Substitutions in a nanobody directed against a Wzt C-terminal domain

The nanobody covered a surface made mostly of β-strands on a Wzt C-terminal domain-containing protein from a Chloroflexota bacterium. All structures and binding outcomes described here were computed, not measured.

Target sequence: MRTNFAFLCDAAAQGAEGKISALGIGISQLHAQQVPVQRPQMVLVAQIGFDADEAGTKQLSVRLIDADGGNVIQPVDGQIVFNAPDGALSPVAQVMLEFALVTFPQFGVYSVDLSIDEQSIASLPLEVLPLQPSLA

Starting nanobody: EVQLVESGGGLVQAGGSLRLSCAASGFPVERAKTTWYRQAPGKEREWVAAILPGNILFYADSVKGRFTISRDNSKNTVYLQMNSLKPEDTAVYYCNVEFTDEPFDYYEYWGQGTQVTVSS

Co-folded model of the target and the binder:
């Protein structure tokens, strides 16, 4: 299996025909006056291409980790079913997972890590930074 | 109009099986998060299993290996197959649907509930 794309966004909705609409793609920095700081919403979106012989139920894991590898949220552990429709030449599985009210205790570097059957699918960096002073 | 119709509850002996159905109309279940909750008398409602778009599945620890959630998109229905039932599974089971439509309107729907009673 291979990652076709993965990103964090402000909002996402599952559309018709397997399409995902996403708003505010490209979350990589959060600027805050102080910590701890709470983010109201983030959505993890990914599309995984796979071969038909990789169809079946797989273990899904999502972690939000700090620079020391500590968990920032309760680890997400679930399952994902890869379906290969008959005659599909390039089947895909899609992830759309919402994270609400995430609290970042410190300024610094974080990562949203998505794994399927212990294979790393995405590792999405996120920095929490102090507000920059005015340059006036 | 959106409707959720739960069915499949009943009385069953311990060790038996039931299949709950949540039949939806007015929106496509394949685009929604469907969660089964249960509430026993005198207890708080607890989540049991969920199926999300993209066939992502979650189970509570108390039901892993015994319950299976699934979706039939052609019937617009979500199922909860309950095997190896125990008296502590006795509860009213509720289907909950969360649906975000374009351009990002959020909707939540609840079924009326179906009683499951497991006798020892």
């Amino acid at each position: 299996m291979r990652t076709n794309f993965a990103f964090l966004c402000d909002a996402a909705a599952q559309g018709a025909e397997g399409k995902i609409s996403a708003l505010g793609i490209g979350i990589s920095q959060l600027h805050a006056q102080q910590v701890p700081v709470q983010r109201p919403q983030m959505v993890l979106v990914a599309q995984i291409g796979f071969d038909a012989d990789e169809a079946g139920t797989k273990q899904l894991s999502v972690r939000l980790i700090d620079a020391d590898g500590g968990n920032v949220i309760q680890p997400v552990d679930g399952q994902i079913v890869f379906n290969a429709p008959d005659g599909a030449l390039s089947p895909v599985a899609q992830v759309m997972l919402e994270f609400a009210l995430v609290t970042f205790p410190q300024f610094g570097v974080y990562s949203v890590d998505l794994s399927i059957d212990e294979q790393s699918i995405a590792s999405l960096p996120l920095e929490v930074l102090p507000l920059q002073p005015s340059l006036a | 109009e959106v409707q959720l119709v739960e069915s499949g509850g009943g009385l069953v002996q311990a060790g038996g099986s039931l299949r709950l159905s949540c039949a939806a109309s007015g929106f496509p279940v394949e685009r929604a998060k469907t969660t089964w909750y249960r509430q026993a008398p005198g207890k708080e409602r607890e989540w049991v299993a969920a199926i999300l778009p993209g066939n992502i599945l979650f189970y509570a620890d108390s039901v892993k290996g015994r319950f299976t959630i699934s979706r039939d998109n052609s019937k617009n229905t979500v199922y909860l197959q309950m095997n190896s039932l125990k008296p502590e599974d006795t509860a009213v089971y509720y289907c909950n649907v969360e649906f975000t439509d374009e351009p990002f309107d959020y909707y939540e729907y609840w079924g009326q509930g179906t009683q499951v009673t497991v006798s020892s």

Residues are numbered sequentially along each chain, without an antibody numbering scheme, and all substitutions are in the nanobody. Initially, its CDR2 lay against target residues 76–81, L60, V95 and L97. CDR1 met target Q14 and G15, while CDR3 covered target residues 11–13 and 21–23. Each mutant was made from, and compared with, the best design so far.

1. T100L+E102L, in CDR3, left predicted affinity about the same and was not kept. Both leucines touched target A13, and L102 still lay against target S21 but lacked glutamate's hydrogen bond to it. That bond may have been dispensable, or offset by nonpolar contact.

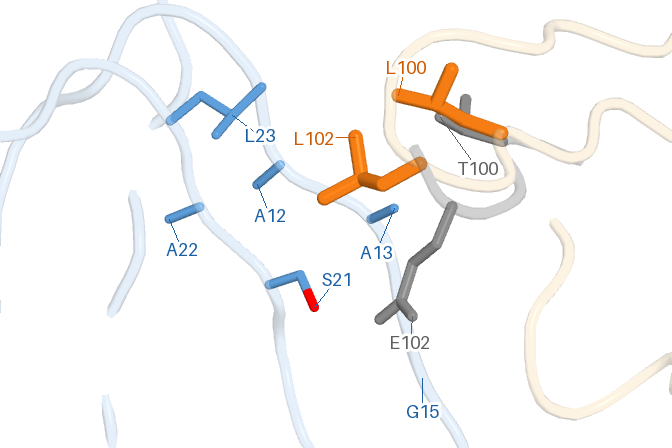
T100L+E102L near target A13 and S21, with old side chains gray, new ones orange and target residues blue. Dashes in these pictures mark polar contacts in a single prediction; the text follows the consensus of the predictions, so the two can differ.

2. E30Q+P53Y was predicted to bind more weakly. Position 30 in CDR1 only grazed target Q14 either way. In CDR2, tyrosine kept proline's contact with Q14, reached target I20 and M96, and hydrogen-bonded to target Q94 and the G18 backbone. These additions do not explain the loss, though proline may have helped shape the loop.

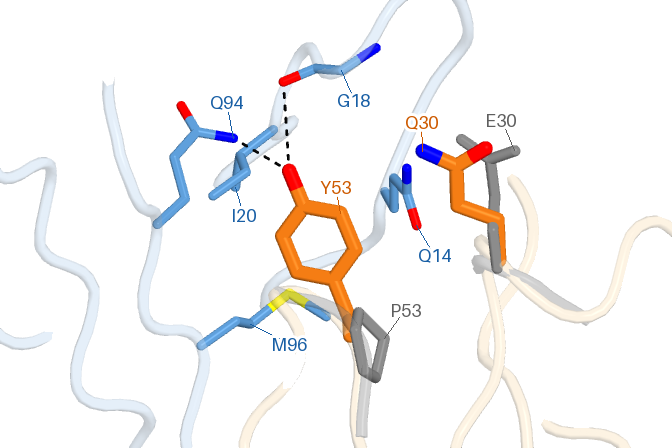
E30Q+P53Y with target Q14, G18, I20, Q94 and M96.

3. R31H+I56S gave a large predicted loss, and the nanobody could not be placed reliably. R31 had touched target Q14 and G15 and hydrogen-bonded to the Q14 backbone. I56 had rested on target L60, I80, V95 and L97, a hydrophobic patch that a small, polar serine would probably cover poorly.

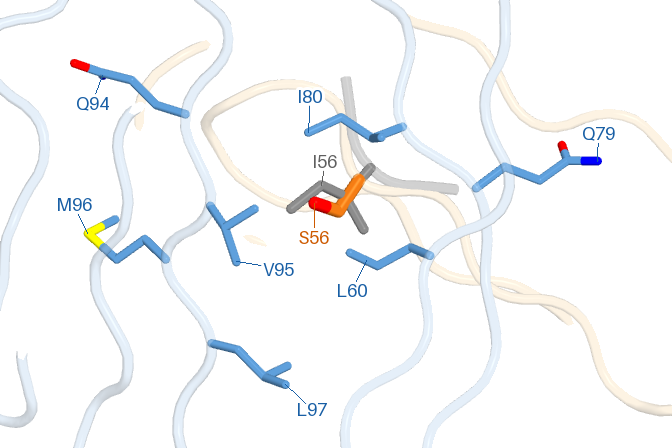
I56S beside target L60, I80, V95 and L97.

4. I56D was predicted to destabilize the complex severely, again leaving its arrangement uncertain. This single substitution showed the importance of the isoleucine, probably because burying a carboxylate among aliphatic side chains strips it of water without supplying polar partners.

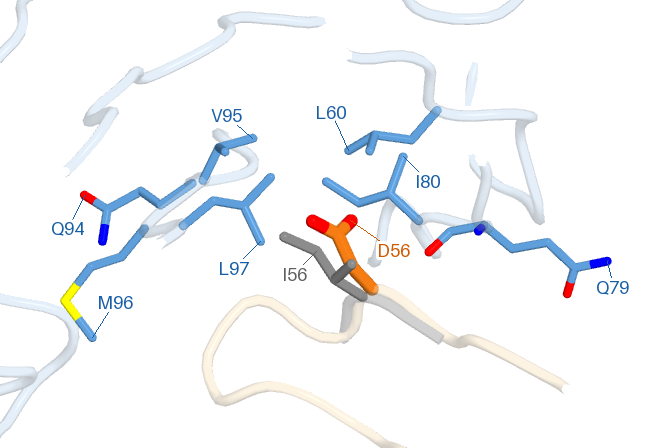
I56D laid onto the earlier design's pose, near target L60, I80, V95 and L97.

5. With L57F, in CDR2, predicted affinity was lower. Phenylalanine retained leucine's backbone hydrogen bond and packing with target Q79, and also reached target V81. The contacts offer no clear reason for the decline.

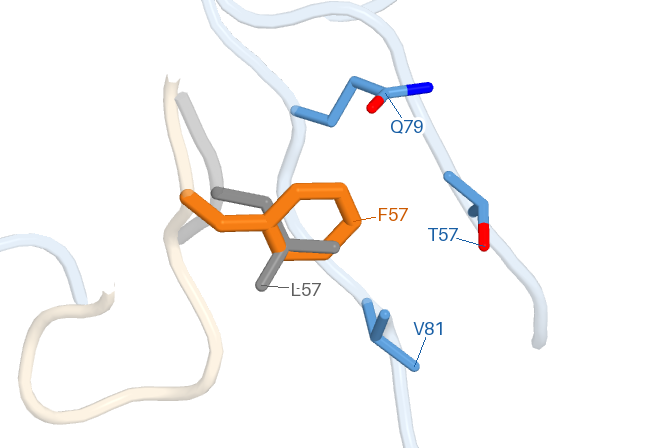
L57F beside target Q79 and V81.

6. G54L+E102S weakened predicted binding. In CDR2, where glycine had only brushed the target, leucine met target Q14, I20 and Q94. However, S102 lost hold of target S21, the nanobody shifted, and its T100 and F104 gave up contacts along target residues 11–13. Losses in CDR3 may have outweighed the new packing.

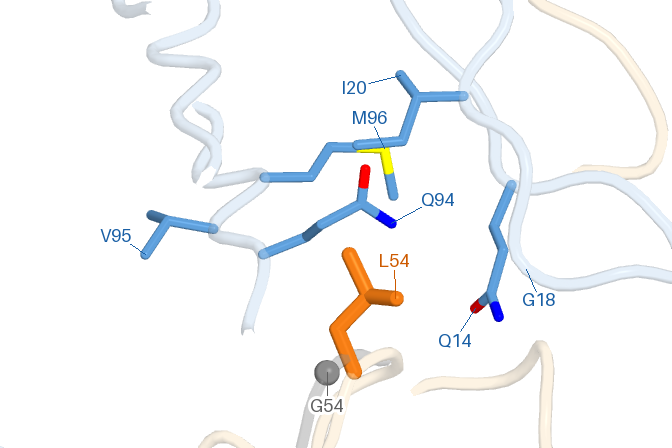
G54L near target Q14, I20 and Q94.

7. F58S, in CDR2, was predicted to bind far more weakly, with no dependable binding orientation. The phenylalanine had covered target V76, D77, G78 and L97, and serine was presumably too small and polar to replace that broad ring.

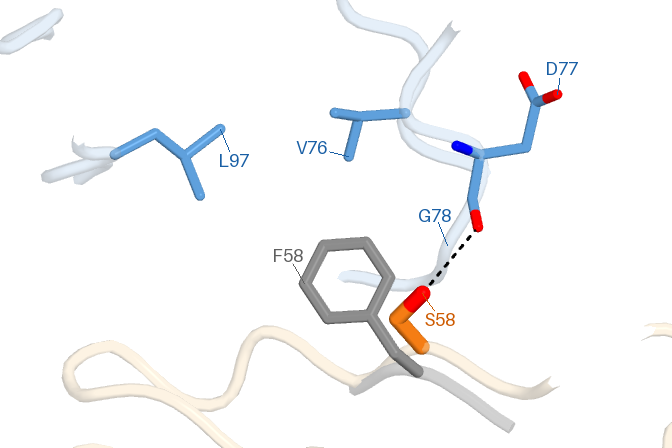
F58S with target V76, D77, G78 and L97.

8. G54L+F58Y also produced a large predicted loss and an unresolved placement. G54L had still allowed a defined complex in mutant 6, so suspicion fell on the hydroxyl added to the ring beside target V76 and L97, although its effect was not isolated.

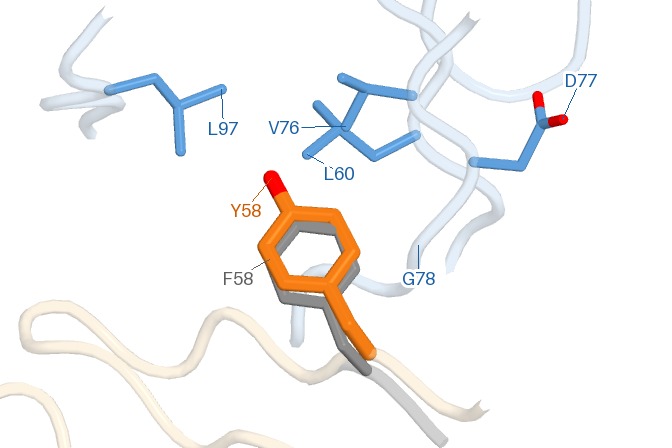
F58Y near target L60, V76, G78 and L97.

9. G54F+F99R was predicted to bind much more tightly and became the best design so far. Glycine's marginal contacts gave way to a ring lying against target Q14, G18, I20, Q94 and M96. Nanobody P53 moved from target Q14 to M96, P103 gained target A11 and A12, and E102 lost its hydrogen bond to target S21. Position 99 in CDR3 made no persistent contact before or after. Filling the space beside position 54 was the likelier cause, but an indirect contribution from R99 could not be excluded.

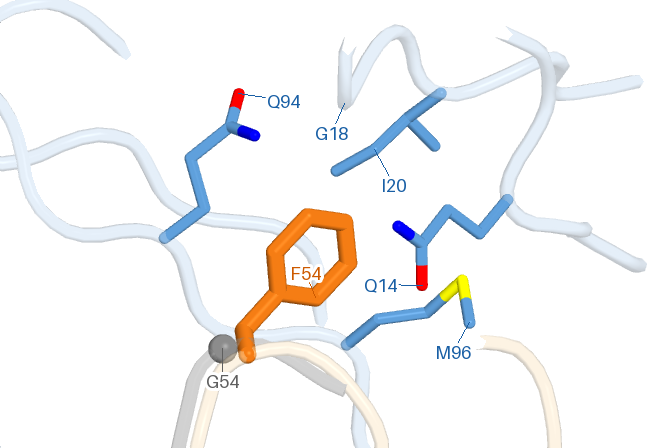
G54F among target Q14, G18, I20, Q94 and M96.

10. Predicted affinity fell sharply with L57K. The backbone hydrogen bond to target Q79 survived, so the contacts did not account for the loss. Taken with L57F, this suggested that the side chain mattered even at a position that bound through its backbone.

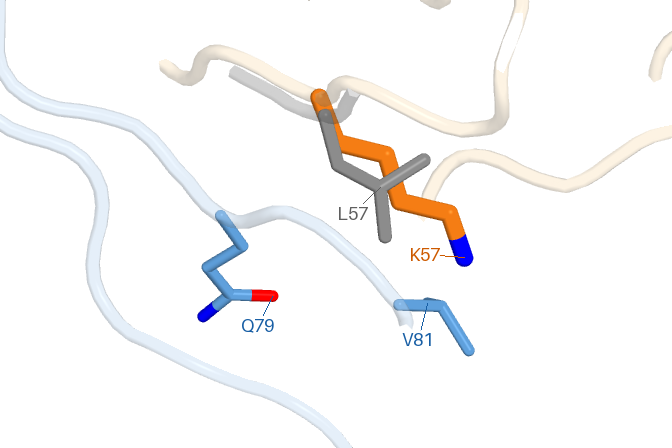
L57K beside target Q79 and V81.

11. L52F, in CDR2, was predicted to destabilize the complex. The ring packed against target L97, which leucine had scarcely reached. Nanobody T100 gained a backbone hydrogen bond to target Q14, but T100 and P103 lost packing along target residues 11–13, suggesting that the added bulk displaced CDR3.

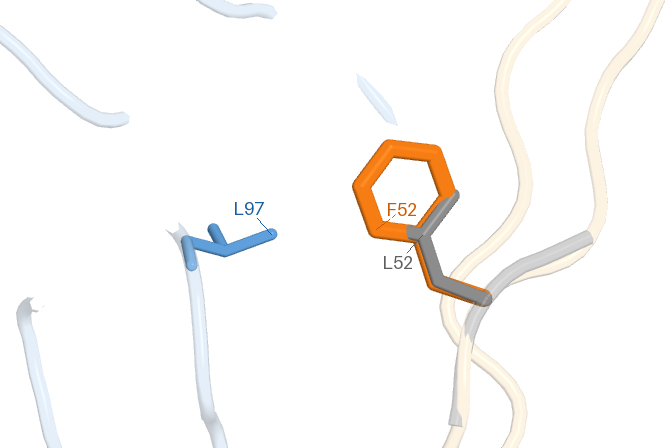
L52F next to target L97.

12. For F54Y+D101Y, predicted binding was much weaker. Y54 kept the phenylalanine's contacts and added hydrogen bonds to the backbone of target G18 and K19. Position 101 in CDR3 lost its faint contact with target A13. Nanobody E102 regained its bond to target S21, while P53 and P103 lost packing. The new hydrogen bonds did not secure a gain, and neither substitution could be blamed alone.

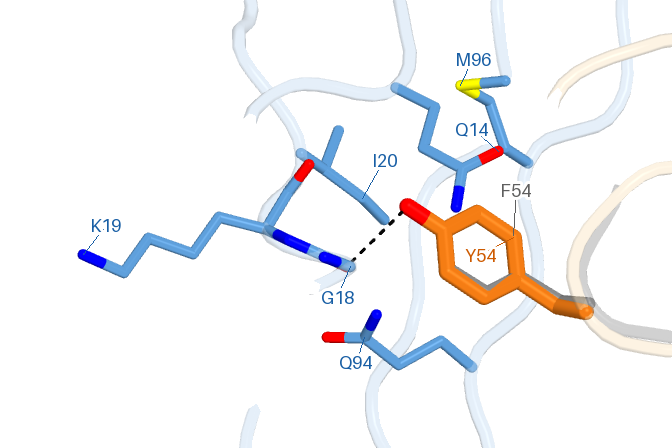
F54Y with target Q14, G18, K19, I20, Q94 and M96.

13. R31W+P53M led to a steep predicted loss. Tryptophan touched target Q14 as arginine had, and methionine added Q14 to proline's contact with target M96. Nanobody F54 lost target G18, and P103 lost target A11 and A12. Two bulky side chains around Q14 may have disturbed the neighboring fit.

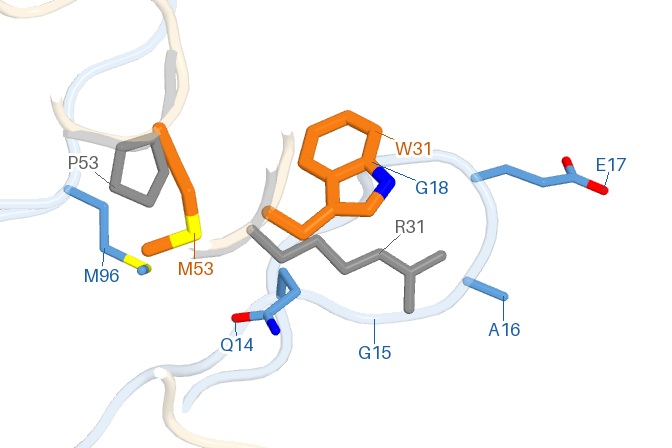
R31W+P53M around target Q14, G15 and M96.

14. P103G, in CDR3, was predicted to stabilize the complex and was carried forward. Proline had touched target A11, A12, S21 and L23, whereas glycine made no lasting contact. Nanobody F104 gained target A12 and S21 while leaving D10, E102 reached target G15, and I56 lost target L60. Removing proline may have let the loop seat F104 better.

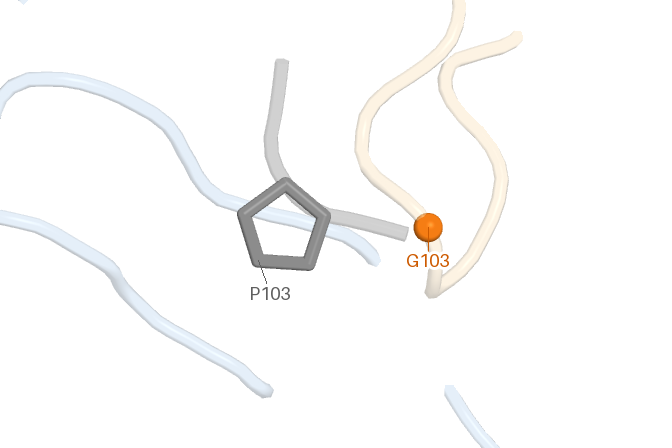
P103G with the old nanobody laid onto the new pose and no target residue close enough to be drawn.

15. F58Y+Y59E, in CDR2, was predicted to bind far more weakly. Of the phenylalanine's partners, Y58 kept only target V76, and E59 lost tyrosine's slight contact with target Q79. Target L97 lost contact with nanobody I56 and met L52 instead. As in mutant 8, a hydroxyl at position 58 appeared to suit this surface poorly, though E59 may have contributed.

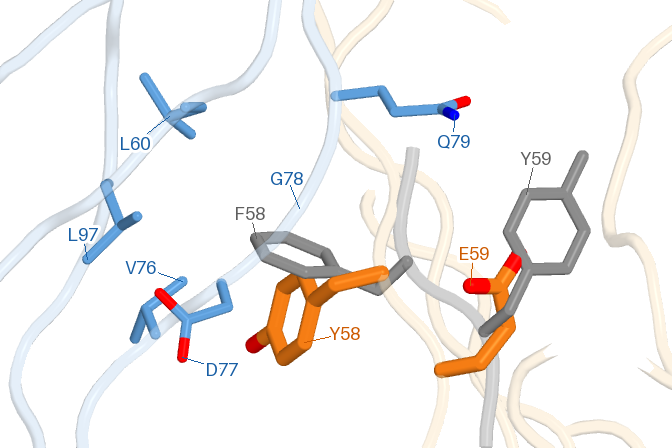
F58Y+Y59E with target V76, D77, G78, Q79 and L97.

16. R31N+F54T lowered predicted affinity greatly. Asparagine hydrogen-bonded to target Q14, which arginine had packed against, and the backbones of nanobody E30 and P53 bonded to it too. Threonine touched target Q94, V95 and M96 but no longer reached Q14, G18 or I20. The polar contacts apparently could not replace the ring.

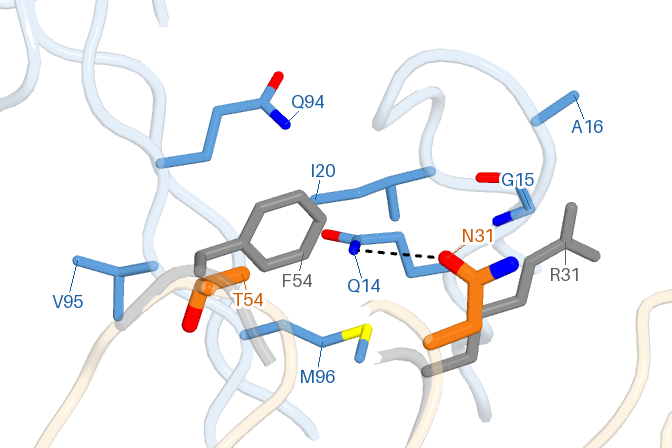
R31N+F54T near target Q14, G15, I20, Q94 and M96.

17. With R31Y+G103D, predicted binding was stronger, and both substitutions were kept. Tyrosine lay against target Q14 and G15, as arginine had, and aspartate, like glycine, stayed clear of the target. The contacts neither explained the gain nor showed which substitution produced it.

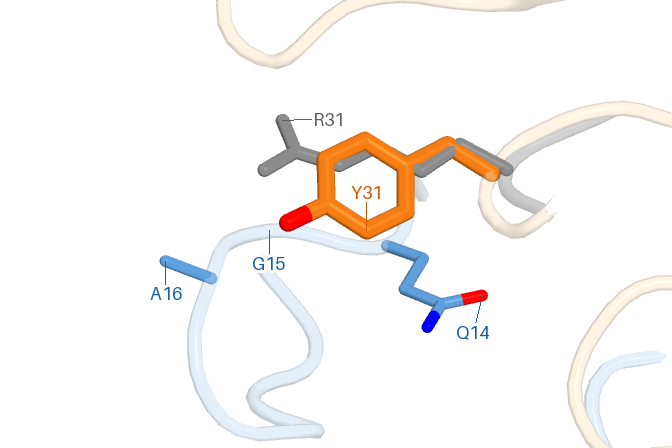
R31Y beside target Q14, G15 and A16.

The best design overall was mutant 17, which carried R31Y+G54F+F99R+P103D. It was predicted to bind much more tightly than the starting nanobody, with a confidently modelled interface.

Final nanobody: EVQLVESGGGLVQAGGSLRLSCAASGFPVEYAKTTWYRQAPGKEREWVAAILPFNILFYADSVKGRFTISRDNSKNTVYLQMNSLKPEDTAVYYCNVERTDEDFDYYEYWGQGTQVTVSS

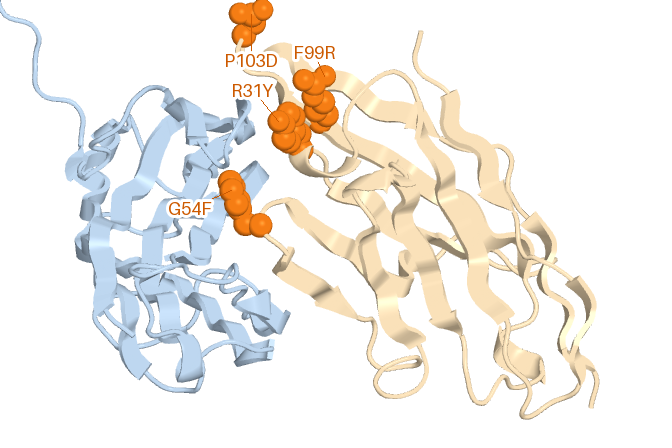
The final complex, with the target pale blue, the nanobody pale orange and side chains that differ from the start as orange spheres.

The predictions favored a hydrophobic CDR2 as the core of the interface. This meant an aliphatic I56 on target L60, I80, V95 and L97, an F58 ring over target residues 76–78 and L97, and an F54 ring among target Q14, G18, I20, Q94 and M96. Nanobody N55 and L57 supplied backbone hydrogen bonds to target V81 and Q79. Leucine was preferred at 52 and 57, and both mutants replacing P53 fared worse. On the flanks, the favored design placed Y31 on target Q14 and G15, E102 at target S21, and F104 across target A11, A12 and residues 21–23, preceded by glycine or aspartate in place of proline.

The predictions argued against small polar or charged side chains at 56, serine at 58, and extra bulk or charge at 57. Tyrosine at 54 or 58 also accompanied losses, though only in paired substitutions. Added hydrogen bonds or contacts were not in themselves a sign of tighter predicted binding.